# Fitting an antibody to a plasmid stabilization protein

The surface in question joins helix to sheet. On the helical side, Ile10, Leu13, Leu32, Ile35 and Ile39 lie among the charged Arg36, Glu40 and Glu43. Beside them are the strand from Asn2 to Phe5 and a hairpin running from Leu74 to Asp80. The target is a plasmid stabilization system protein from Alphaproteobacteria.

Target sequence: MNVNFTPQAIADLGEIHIRISQFDRNAADRVLSRIRQVIEIFESFPLLGREGGVEDTREFAISGLPYTIVYRILSPSDLDILTIVHQRKLYPPQED

The binder is an antibody Fv, which the model initially cannot place with confidence.

Starting design: VH: QVQLVQSGAEVKKPGSSVKVSCKTSGGTVTDPDSNWVRQAPGQGPEWMGRVNLKYGETNYAQKFQGRITITADKSTSTAYMELSSLTSEDTAIYYCARTLKRGLNQRLRYWGQGTLVTVSS VL: QSVLTQPPSASGTPGQRVTISCSGSSSNFFFNSINWYQHLPGTAPKLLMSSDGNRASGVPARFSGSKSGTSASLAISGLRSEDEADYYCASRDPVLNEWVFGGGTKLTVL

Here is the predicted structure of the unmutated complex.
Amino acid sequence: MNVNFTPQAIADLGEIHIRISQFDRNAADRVLSRIRQVIEIFESFPLLGREGGVEDTREFAISGLPYTIVYRILSPSDLDILTIVHQRKLYPPQED
Amino acid sequence: QVQLVQSGAEVKKPGSSVKVSCKTSGGTVTDPDSNWVRQAPGQGPEWMGRVNLKYGETNYAQKFQGRITITADKSTSTAYMELSSLTSEDTAIYYCARTLKRGLNQRLRYWGQGTLVTVSS
Amino acid sequence: QSVLTQPPSASGTPGQRVTISCSGSSSNFFFNSINWYQHLPGTAPKLLMSSDGNRASGVPARFSGSKSGTSASLAISGLRSEDEADYYCASRDPVLNEWVFGGGTKLTVL
């Protein structure tokens, strides 16, 4: 599975790193490393996230972190990471 | 068995242009990008740009903007890199390089044999 | 615009463990692919491994790679005279689909 990032997803990752680094650089590094590890799983298991609130999106809440990865499967070979949201600012919302 | 075969060495005068070819053969390569890297004597490798062999989309390093043109012939799986307004600082070995497929841990695994371009007055 | 910084040289004796560092300046360094190349004069660069620990086919297990923060390291244990070469790190930006190389480290085996 090819994994691509939108500009929004890269901006979100940068903002997460900057915000946490203001208090603890090592913690910021660990958070981004954990997010990367989860995204690497999608290369083999793209259906791991649940179906999202927005059509054709999937969502994966990262265990132990307040972040949810929002992604889209574009084809059998391509996947886009759309955004990484804080659980209190989910995009899109996870409501039935 | 993926092989990248480049055109032969060239000697050029300052102010001229060079066009280097790179043909991909053997195996299956799903990443359509063909990357170009050069290495001048005494220096590290330097990425110059890429072309998408399927769609012809290009991206060039800022240093080479205005002097570089990378094109593709998808019917032959061949990329071409042309560098204009040559100076002696462009004397280098020019490589094409590709990955097998896209992913977070992509690697430029396949390299051409290199093309020596010598710019002398 | 990313820059990868390597020490210009490193040295060791046979059997020693040597590390070669690669430092990035971008906050996105964590999501860039970091790869290591061995380069011998007269040959194309040889892919050794990536920062996730994946080695290329035929590369001995005494080569290892790691990444922490904006820094990556190539470690060579059980150093041998044939390990004398130039070593380069490279970074891929997965959004811009661009590559950047470090300036290289010349490894001397004494």

Nothing here has been measured: every structure and outcome is a computed prediction. H: and L: mark the antibody's heavy and light chains, each numbered sequentially, and residues without a prefix belong to the target. Each step edits the parent sequence, the best design so far, and is compared with it.

## CDR-L1 and the helical face

Step 1 is L:N32G, in CDR-L1. With no reliable starting pose, the asparagine has no contacts to report. The result is a large predicted gain, and the edit enters the parent sequence. L:Gly32 hydrogen-bonds through its backbone to Arg36. Glycine's small size and flexibility may let the loop settle against the helix.

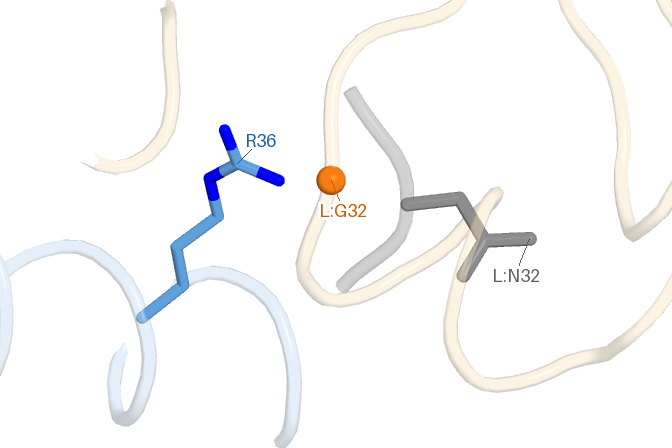
L:N32G beside Arg36, with the old side chain in gray, the new one in orange and target residues in blue. Only one of the repeated predictions is pictured each time, with dashes for its possible hydrogen bonds; the text follows the consensus of the predictions, so the two can differ.

Step 2 combines H:L104E/L:F30V/L:F31Y. H:Leu104, in CDR-H3, rests on Val3 and Arg36, and its backbone bonds to Glu43. L:Phe30 touches His17 and Leu32, with a backbone bond to Arg36, while L:Phe31 lies against Phe5, Leu13, Leu32 and Arg36. Predicted affinity decreases sharply, and no dependable pose remains. Each edit shrinks a hydrophobic side chain or adds polarity, so any could be responsible.

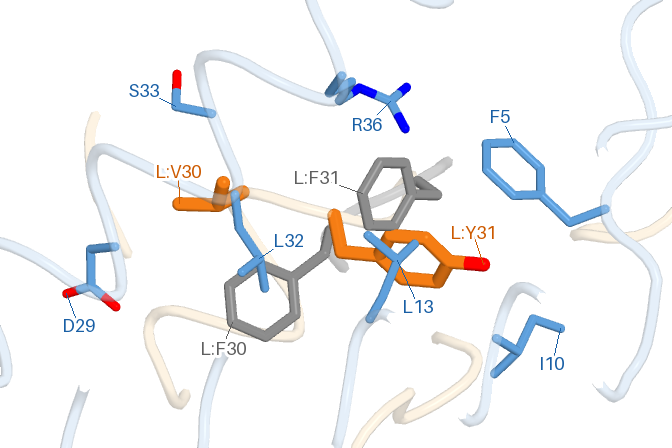
L:F31Y and L:F30V, with target residues including Phe5, Leu13, Leu32 and Arg36.

## The heavy-chain loops

In step 3, H:R102K replaces a CDR-H3 arginine that leans on Asn2. The edit is expected to hurt. Lysine touches Met1 instead. Since the charge is unchanged, arginine's broad, flat tip may be what suits this spot.

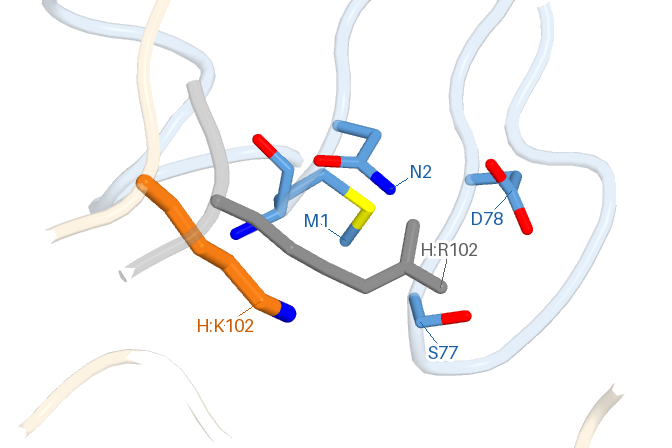
H:R102K with Met1, Asn2, Ser77 and Asp78.

Step 4, H:Y55H, changes a CDR-H2 tyrosine that sits against Ser77. It is computed to be unfavorable. Histidine keeps no stable contact, perhaps because its smaller ring falls short of the hairpin. H:Glu57 is no longer close to the like-charged Asp78, but any relief is evidently not enough.

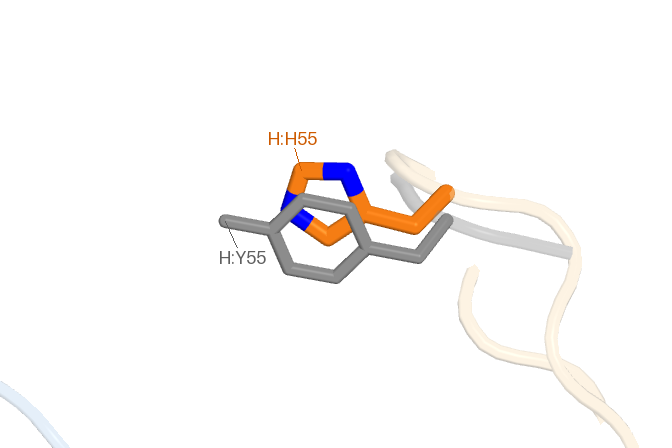
H:Y55H, with the old binder overlaid on the new pose and no target residue near enough to draw.

Step 5 makes H:L104H alone, at the leucine that meets Val3, Arg36 and Glu43. The predicted loss is large, and the model can no longer place the antibody reliably. A polar ring probably cannot replace leucine's hydrophobic packing between strand and helix.

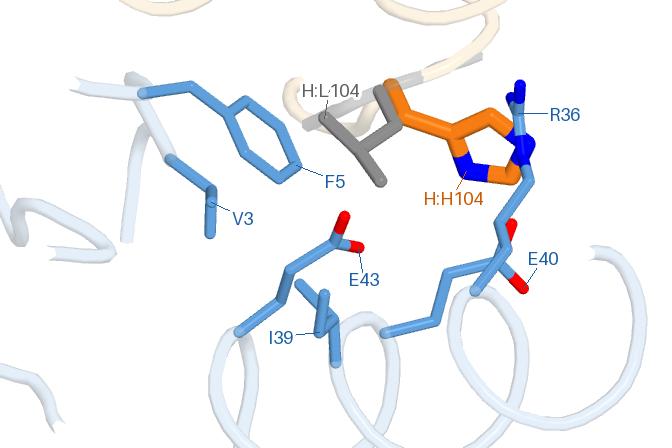
H:L104H overlaid on the earlier pose, among Val3, Phe5, Arg36, Ile39, Glu40 and Glu43.

Next door, H:Asn105 hydrogen-bonds to Arg36 and Glu40, and step 6 changes it with H:N105L. This is expected to hurt badly. The pose again becomes uncertain. Leucine is similar in size but has no polar group to offer those charged partners, which likely explains the loss.

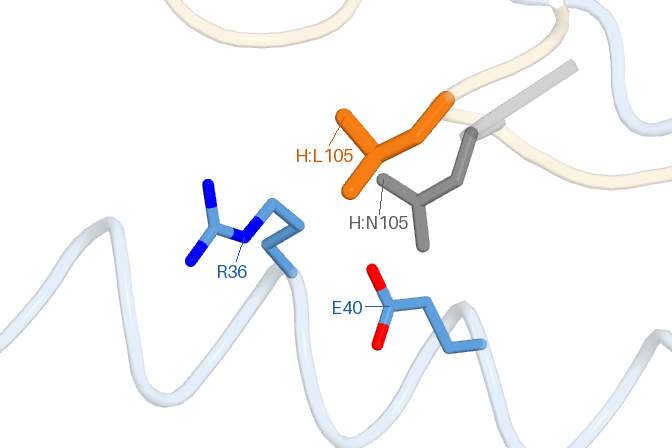
H:N105L with Arg36 and Glu40.

## Along the sheet and across the helices

Step 7 is L:N97K, at a CDR-L3 asparagine that only grazes Asn2 and Asn4. Predicted affinity increases, and the lysine is carried forward. It lies along Asn4 and forms a salt bridge with Asp80, although L:Arg92 loses its bond to the Val3 backbone. A long, positive side chain seems well matched to this acidic part of the sheet.

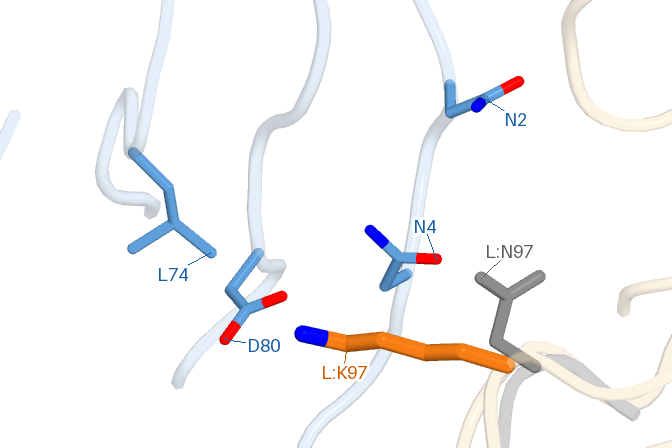
L:N97K with Asn2, Asn4, Leu74 and Asp80.

Step 8 brings H:E57Q/H:L104K/L:F31Q. H:Glu57 hydrogen-bonds to Ser75 and Ser77 while sitting near Asp78. H:Leu104 covers Val3, Phe5 and Arg36, and L:Phe31 covers Phe5 and Leu13. The combination is computed to be strongly unfavorable, with no trustworthy pose. Making both neighbors of Phe5 polar is a plausible cause, and it could mask any benefit from neutralizing H:Glu57.

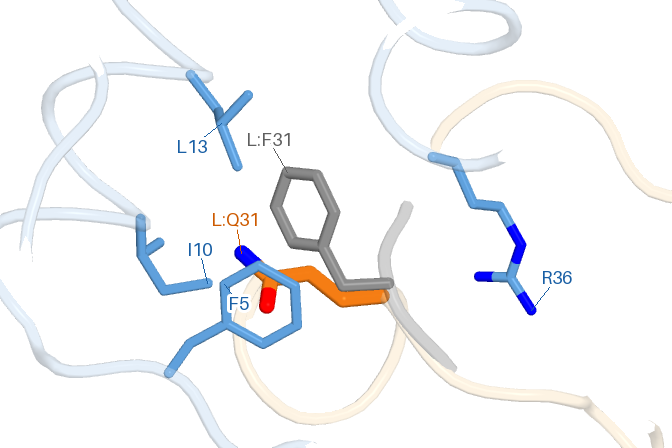
L:F31Q overlaid on the earlier pose, with Phe5, Ile10, Leu13 and Arg36.

Step 9 is H:Y55R/H:R102E/H:L104D. The tyrosine now rests on Pro76, the arginine brushes Met1, Asn2, Glu43 and Ser77, and the leucine still spans strand and helix. A large predicted loss follows, and the placement is unresolved. New negative charges near Glu43 may be repelled, and leucine's packing is gone, but the edits cannot be separated.

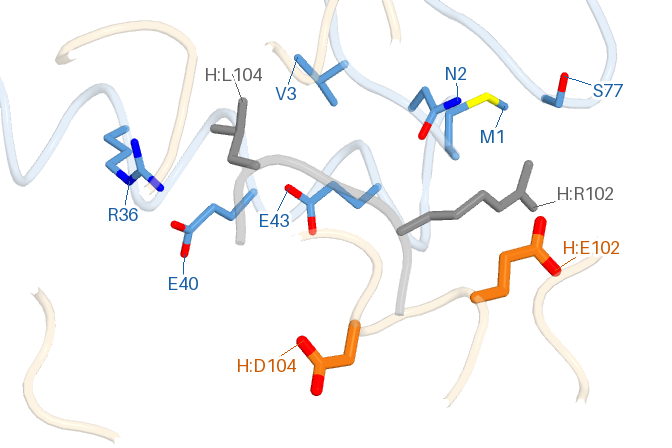
H:L104D and H:R102E overlaid on the earlier pose, with target residues including Asn2, Val3, Arg36, Glu40 and Glu43.

## CDR-L3 and the N-terminal strand

L:Pro94 touches Phe5 and shares a backbone-to-backbone hydrogen bond with it. Step 10 tries L:P94A. Predicted affinity is essentially unchanged, so the parent sequence stays. Alanine keeps both interactions, suggesting that the ring is dispensable. Elsewhere, L:Phe30 and L:Phe31 gain packing on the helices, while hydrogen bonds from H:Asn105 to Glu40 and from L:Phe30 to Arg36 disappear.

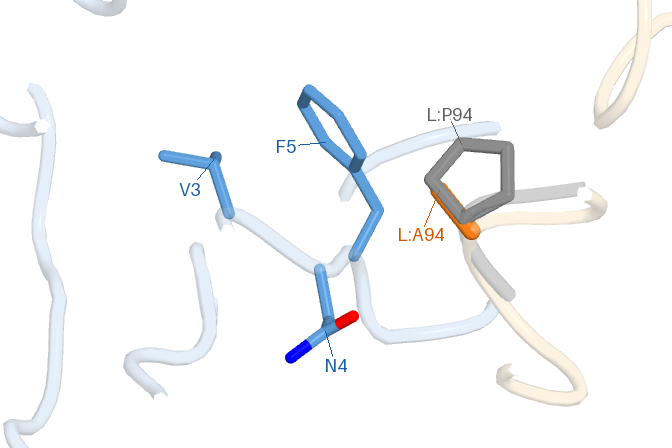
L:P94A beside Val3, Asn4 and Phe5.

Step 11 includes that edit in H:L100V/L:A56P/L:P94A. Neither H:Leu100 in CDR-H3 nor L:Ala56 in CDR-L2 has a lasting target contact, and L:Pro94 meets Phe5 as before. The set is expected to help, and all three edits join the parent sequence.

L:Ala94 holds on to Phe5, and the other two new residues remain off the target. H:Lys101 gains a bond to Asn2, while H:Leu104 reaches Ile39 and moves its backbone bond from Glu43 to Glu40. The H:Asn105 bond to Glu40 and the L:Ser27 contact with Ile10 are lost. An indirect effect on loop shape is plausible, but no single edit can take the credit.

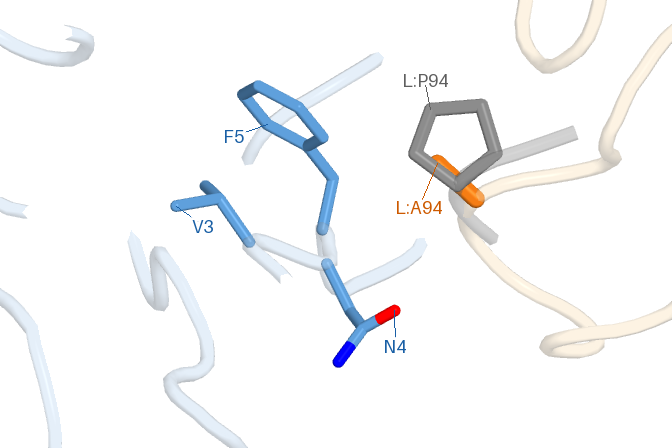
L:P94A, one of this step's edits, with Val3, Asn4 and Phe5.

Step 12, L:K97N, restores asparagine where lysine meets Asn4 and Asp80. Predicted affinity decreases steeply. The antibody adopts a different pose, with L:Asn97 against Ile10. Together with step 7, this suggests that the salt bridge helps set the binder's orientation.

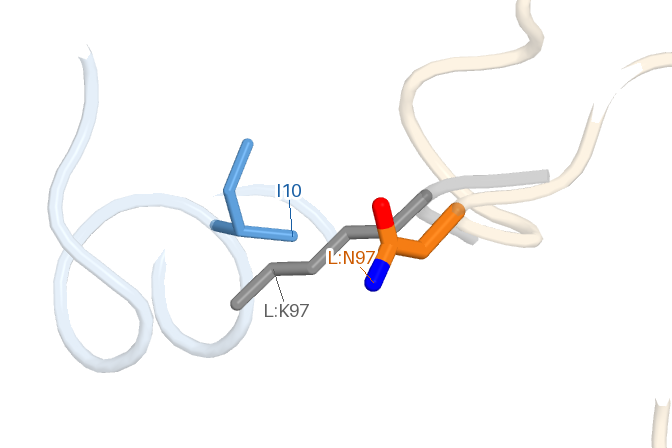
L:K97N near Ile10, with the old binder overlaid on the new pose.

Step 13 makes H:N52S/L:F31D/L:K97N. H:Asn52, in CDR-H2, skims Ser77, and L:Lys97 pairs with Asp80. L:Phe31 nestles among Phe5, Leu13, Ile35, Arg36 and Ile39. These edits are computed to be highly unfavorable. In the altered pose, H:Ser52 has no consistent contact, L:Asp31 just reaches Arg36, and L:Asn97 brushes Ile10. Removing the lysine causes a large predicted loss by itself, so the cost of the other edits is unclear.

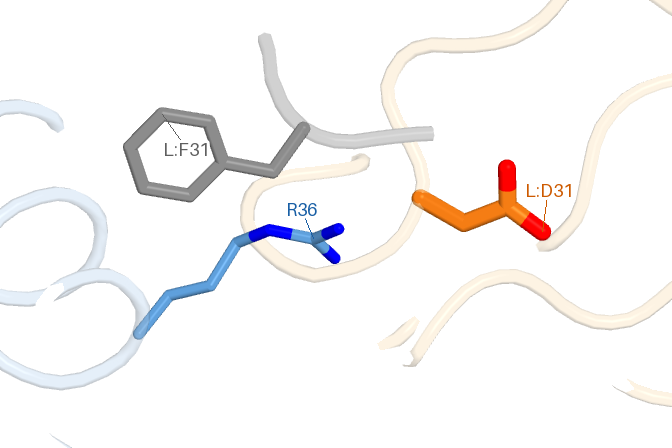
L:F31D near Arg36, with the old binder overlaid on the new pose.

## CDR-H3 and the Arg36 helix

Step 14 is H:L104M, at a leucine now touching Val3, Arg36, Ile39, Glu40 and Glu43. The prediction is neutral, and the edit is not kept. Methionine adds Phe5 but gives up Glu43 and the backbone bond to Glu40, while L:Val95 also meets Phe5. Another flexible hydrophobic side chain apparently fills the space about as well.

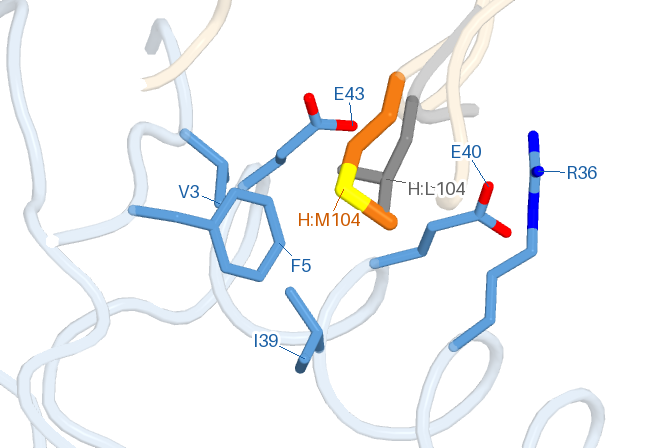
H:L104M among Val3, Phe5, Arg36, Ile39, Glu40 and Glu43.

In step 15, H:N105P replaces the asparagine that bonds to Arg36. The edit is expected to hurt considerably. Proline makes no lasting contact, L:Phe31 loses Ile39 and its backbone bond to Arg36, and H:Leu104 loses Glu43. H:Glu57 does gain a bond to the Ser77 backbone. Like leucine, proline lacks a polar side chain for Arg36, and it may also distort the loop.

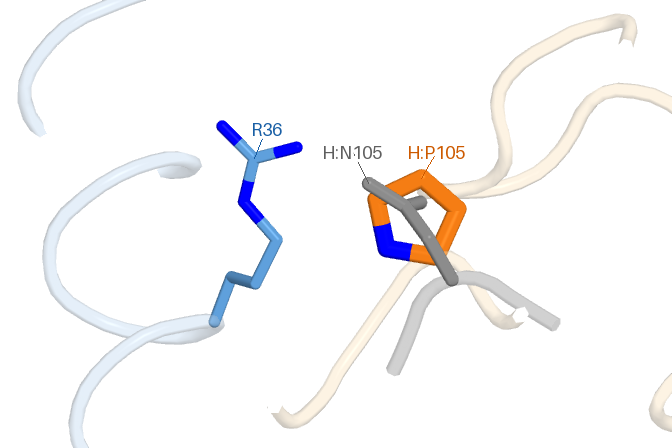
H:N105P beside Arg36.

Step 16 joins H:N105D/L:F31M/L:A94P, changing that same asparagine, the phenylalanine between Phe5 and the helices, and the alanine bonded to Phe5. Predicted affinity holds about level, and the parent sequence stands. H:Asp105 forms a salt bridge with Arg36, and L:Pro94 retains the backbone bond. L:Met31 keeps Phe5, Leu13 and Arg36 but misses Ile35 and Ile39. The new charge pair might offset thinner packing, or each edit might simply be tolerated.

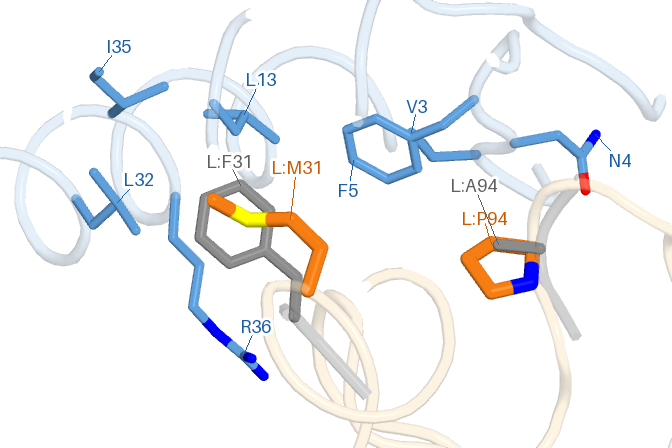
L:F31M and L:A94P, with target residues including Phe5, Leu13, Leu32, Ile35 and Arg36.

Step 17, H:L104F, puts an aromatic ring where leucine lies between Val3 and the helix. There is no clear predicted gain or loss, so leucine stays. Phenylalanine trades Glu43 for Phe5 and preserves the backbone bond to Glu40. L:Lys97 gains a salt bridge with Asp78, while H:Gln106 loses Asn2 and L:Phe31 loses Ile39. Given the histidine result, hydrophobicity seems to matter more here than shape.

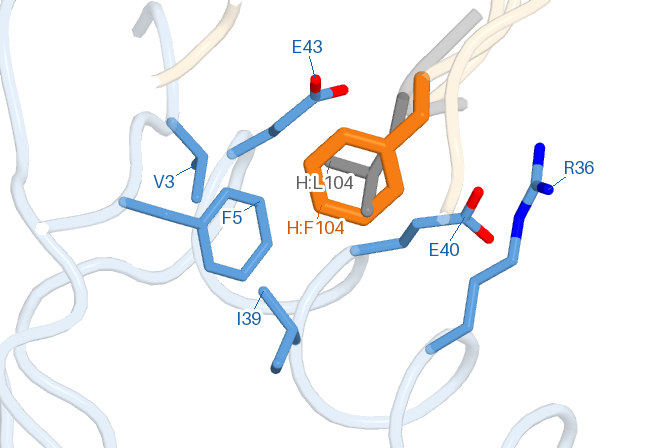
H:L104F among Val3, Phe5, Arg36, Ile39, Glu40 and Glu43.

Step 18 is H:G103N, at a glycine in faint contact with Glu40 and Glu43. The edit is computed to make little difference and is left out. Asparagine rests on Glu40 and bonds through its backbone to Arg36 and Glu43, while the backbone bond of H:Leu104 switches from Glu40 to Glu43. The added contacts do not explain the flat outcome.

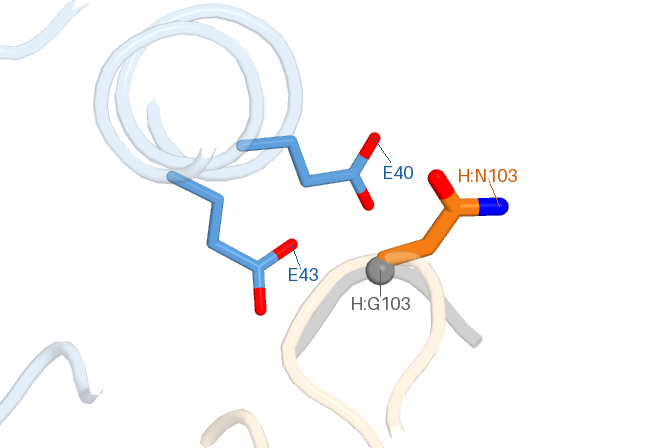
H:G103N with Glu40 and Glu43.

## What this surface asks of a binder

The best design comes from step 11 and carries H:L100V/L:N32G/L:A56P/L:P94A/L:N97K. It has a confidently modelled interface and a large predicted gain over the start.

Final design: VH: QVQLVQSGAEVKKPGSSVKVSCKTSGGTVTDPDSNWVRQAPGQGPEWMGRVNLKYGETNYAQKFQGRITITADKSTSTAYMELSSLTSEDTAIYYCARTVKRGLNQRLRYWGQGTLVTVSS VL: QSVLTQPPSASGTPGQRVTISCSGSSSNFFFGSINWYQHLPGTAPKLLMSSDGNRPSGVPARFSGSKSGTSASLAISGLRSEDEADYYCASRDAVLKEWVFGGGTKLTVL

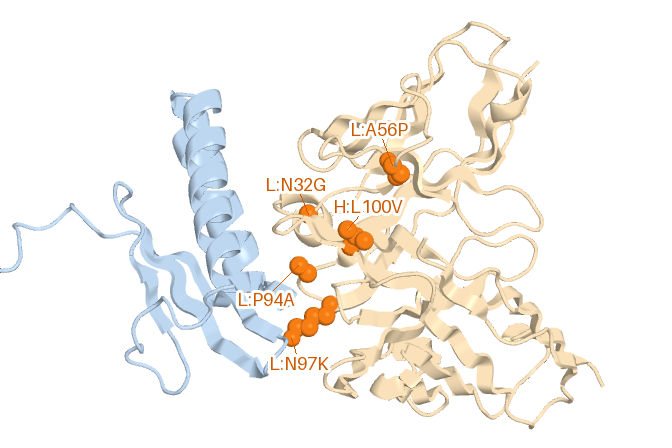
The whole final complex, with the target in pale blue, the binder in pale orange and side chains that differ from the start as orange spheres.

The predictions favor a hydrophobic center. H:Leu104 lies between Val3 and Ile39, where methionine or phenylalanine serves about equally. L:Phe31 covers Phe5, Leu13, Ile35 and Ile39, and L:Phe30 covers Ile10, Leu13 and Leu32, though neither is edited alone. Beside them, glycine is preferred to asparagine at L:32.

Around that center, the model favors matched polar partners. L:Lys97 supplies a positive charge for Asp80. H:105 needs a side chain that can bond to Arg36, either asparagine or, in one combination, aspartate. At L:94, proline and alanine both keep the backbone bond to Phe5. H:Asp33, H:Lys101 and H:Gln106 bond to Asn2, and L:Arg92 to Asn4, though their importance is untested. At the rim, H:Tyr55 is preferred to histidine and H:Arg102 to lysine.

The predictions argue against polar or charged residues at H:104, leucine or proline at H:105, and giving up the lysine at L:97. Adding polarity at L:31 also looks risky, although that evidence comes only from combined edits.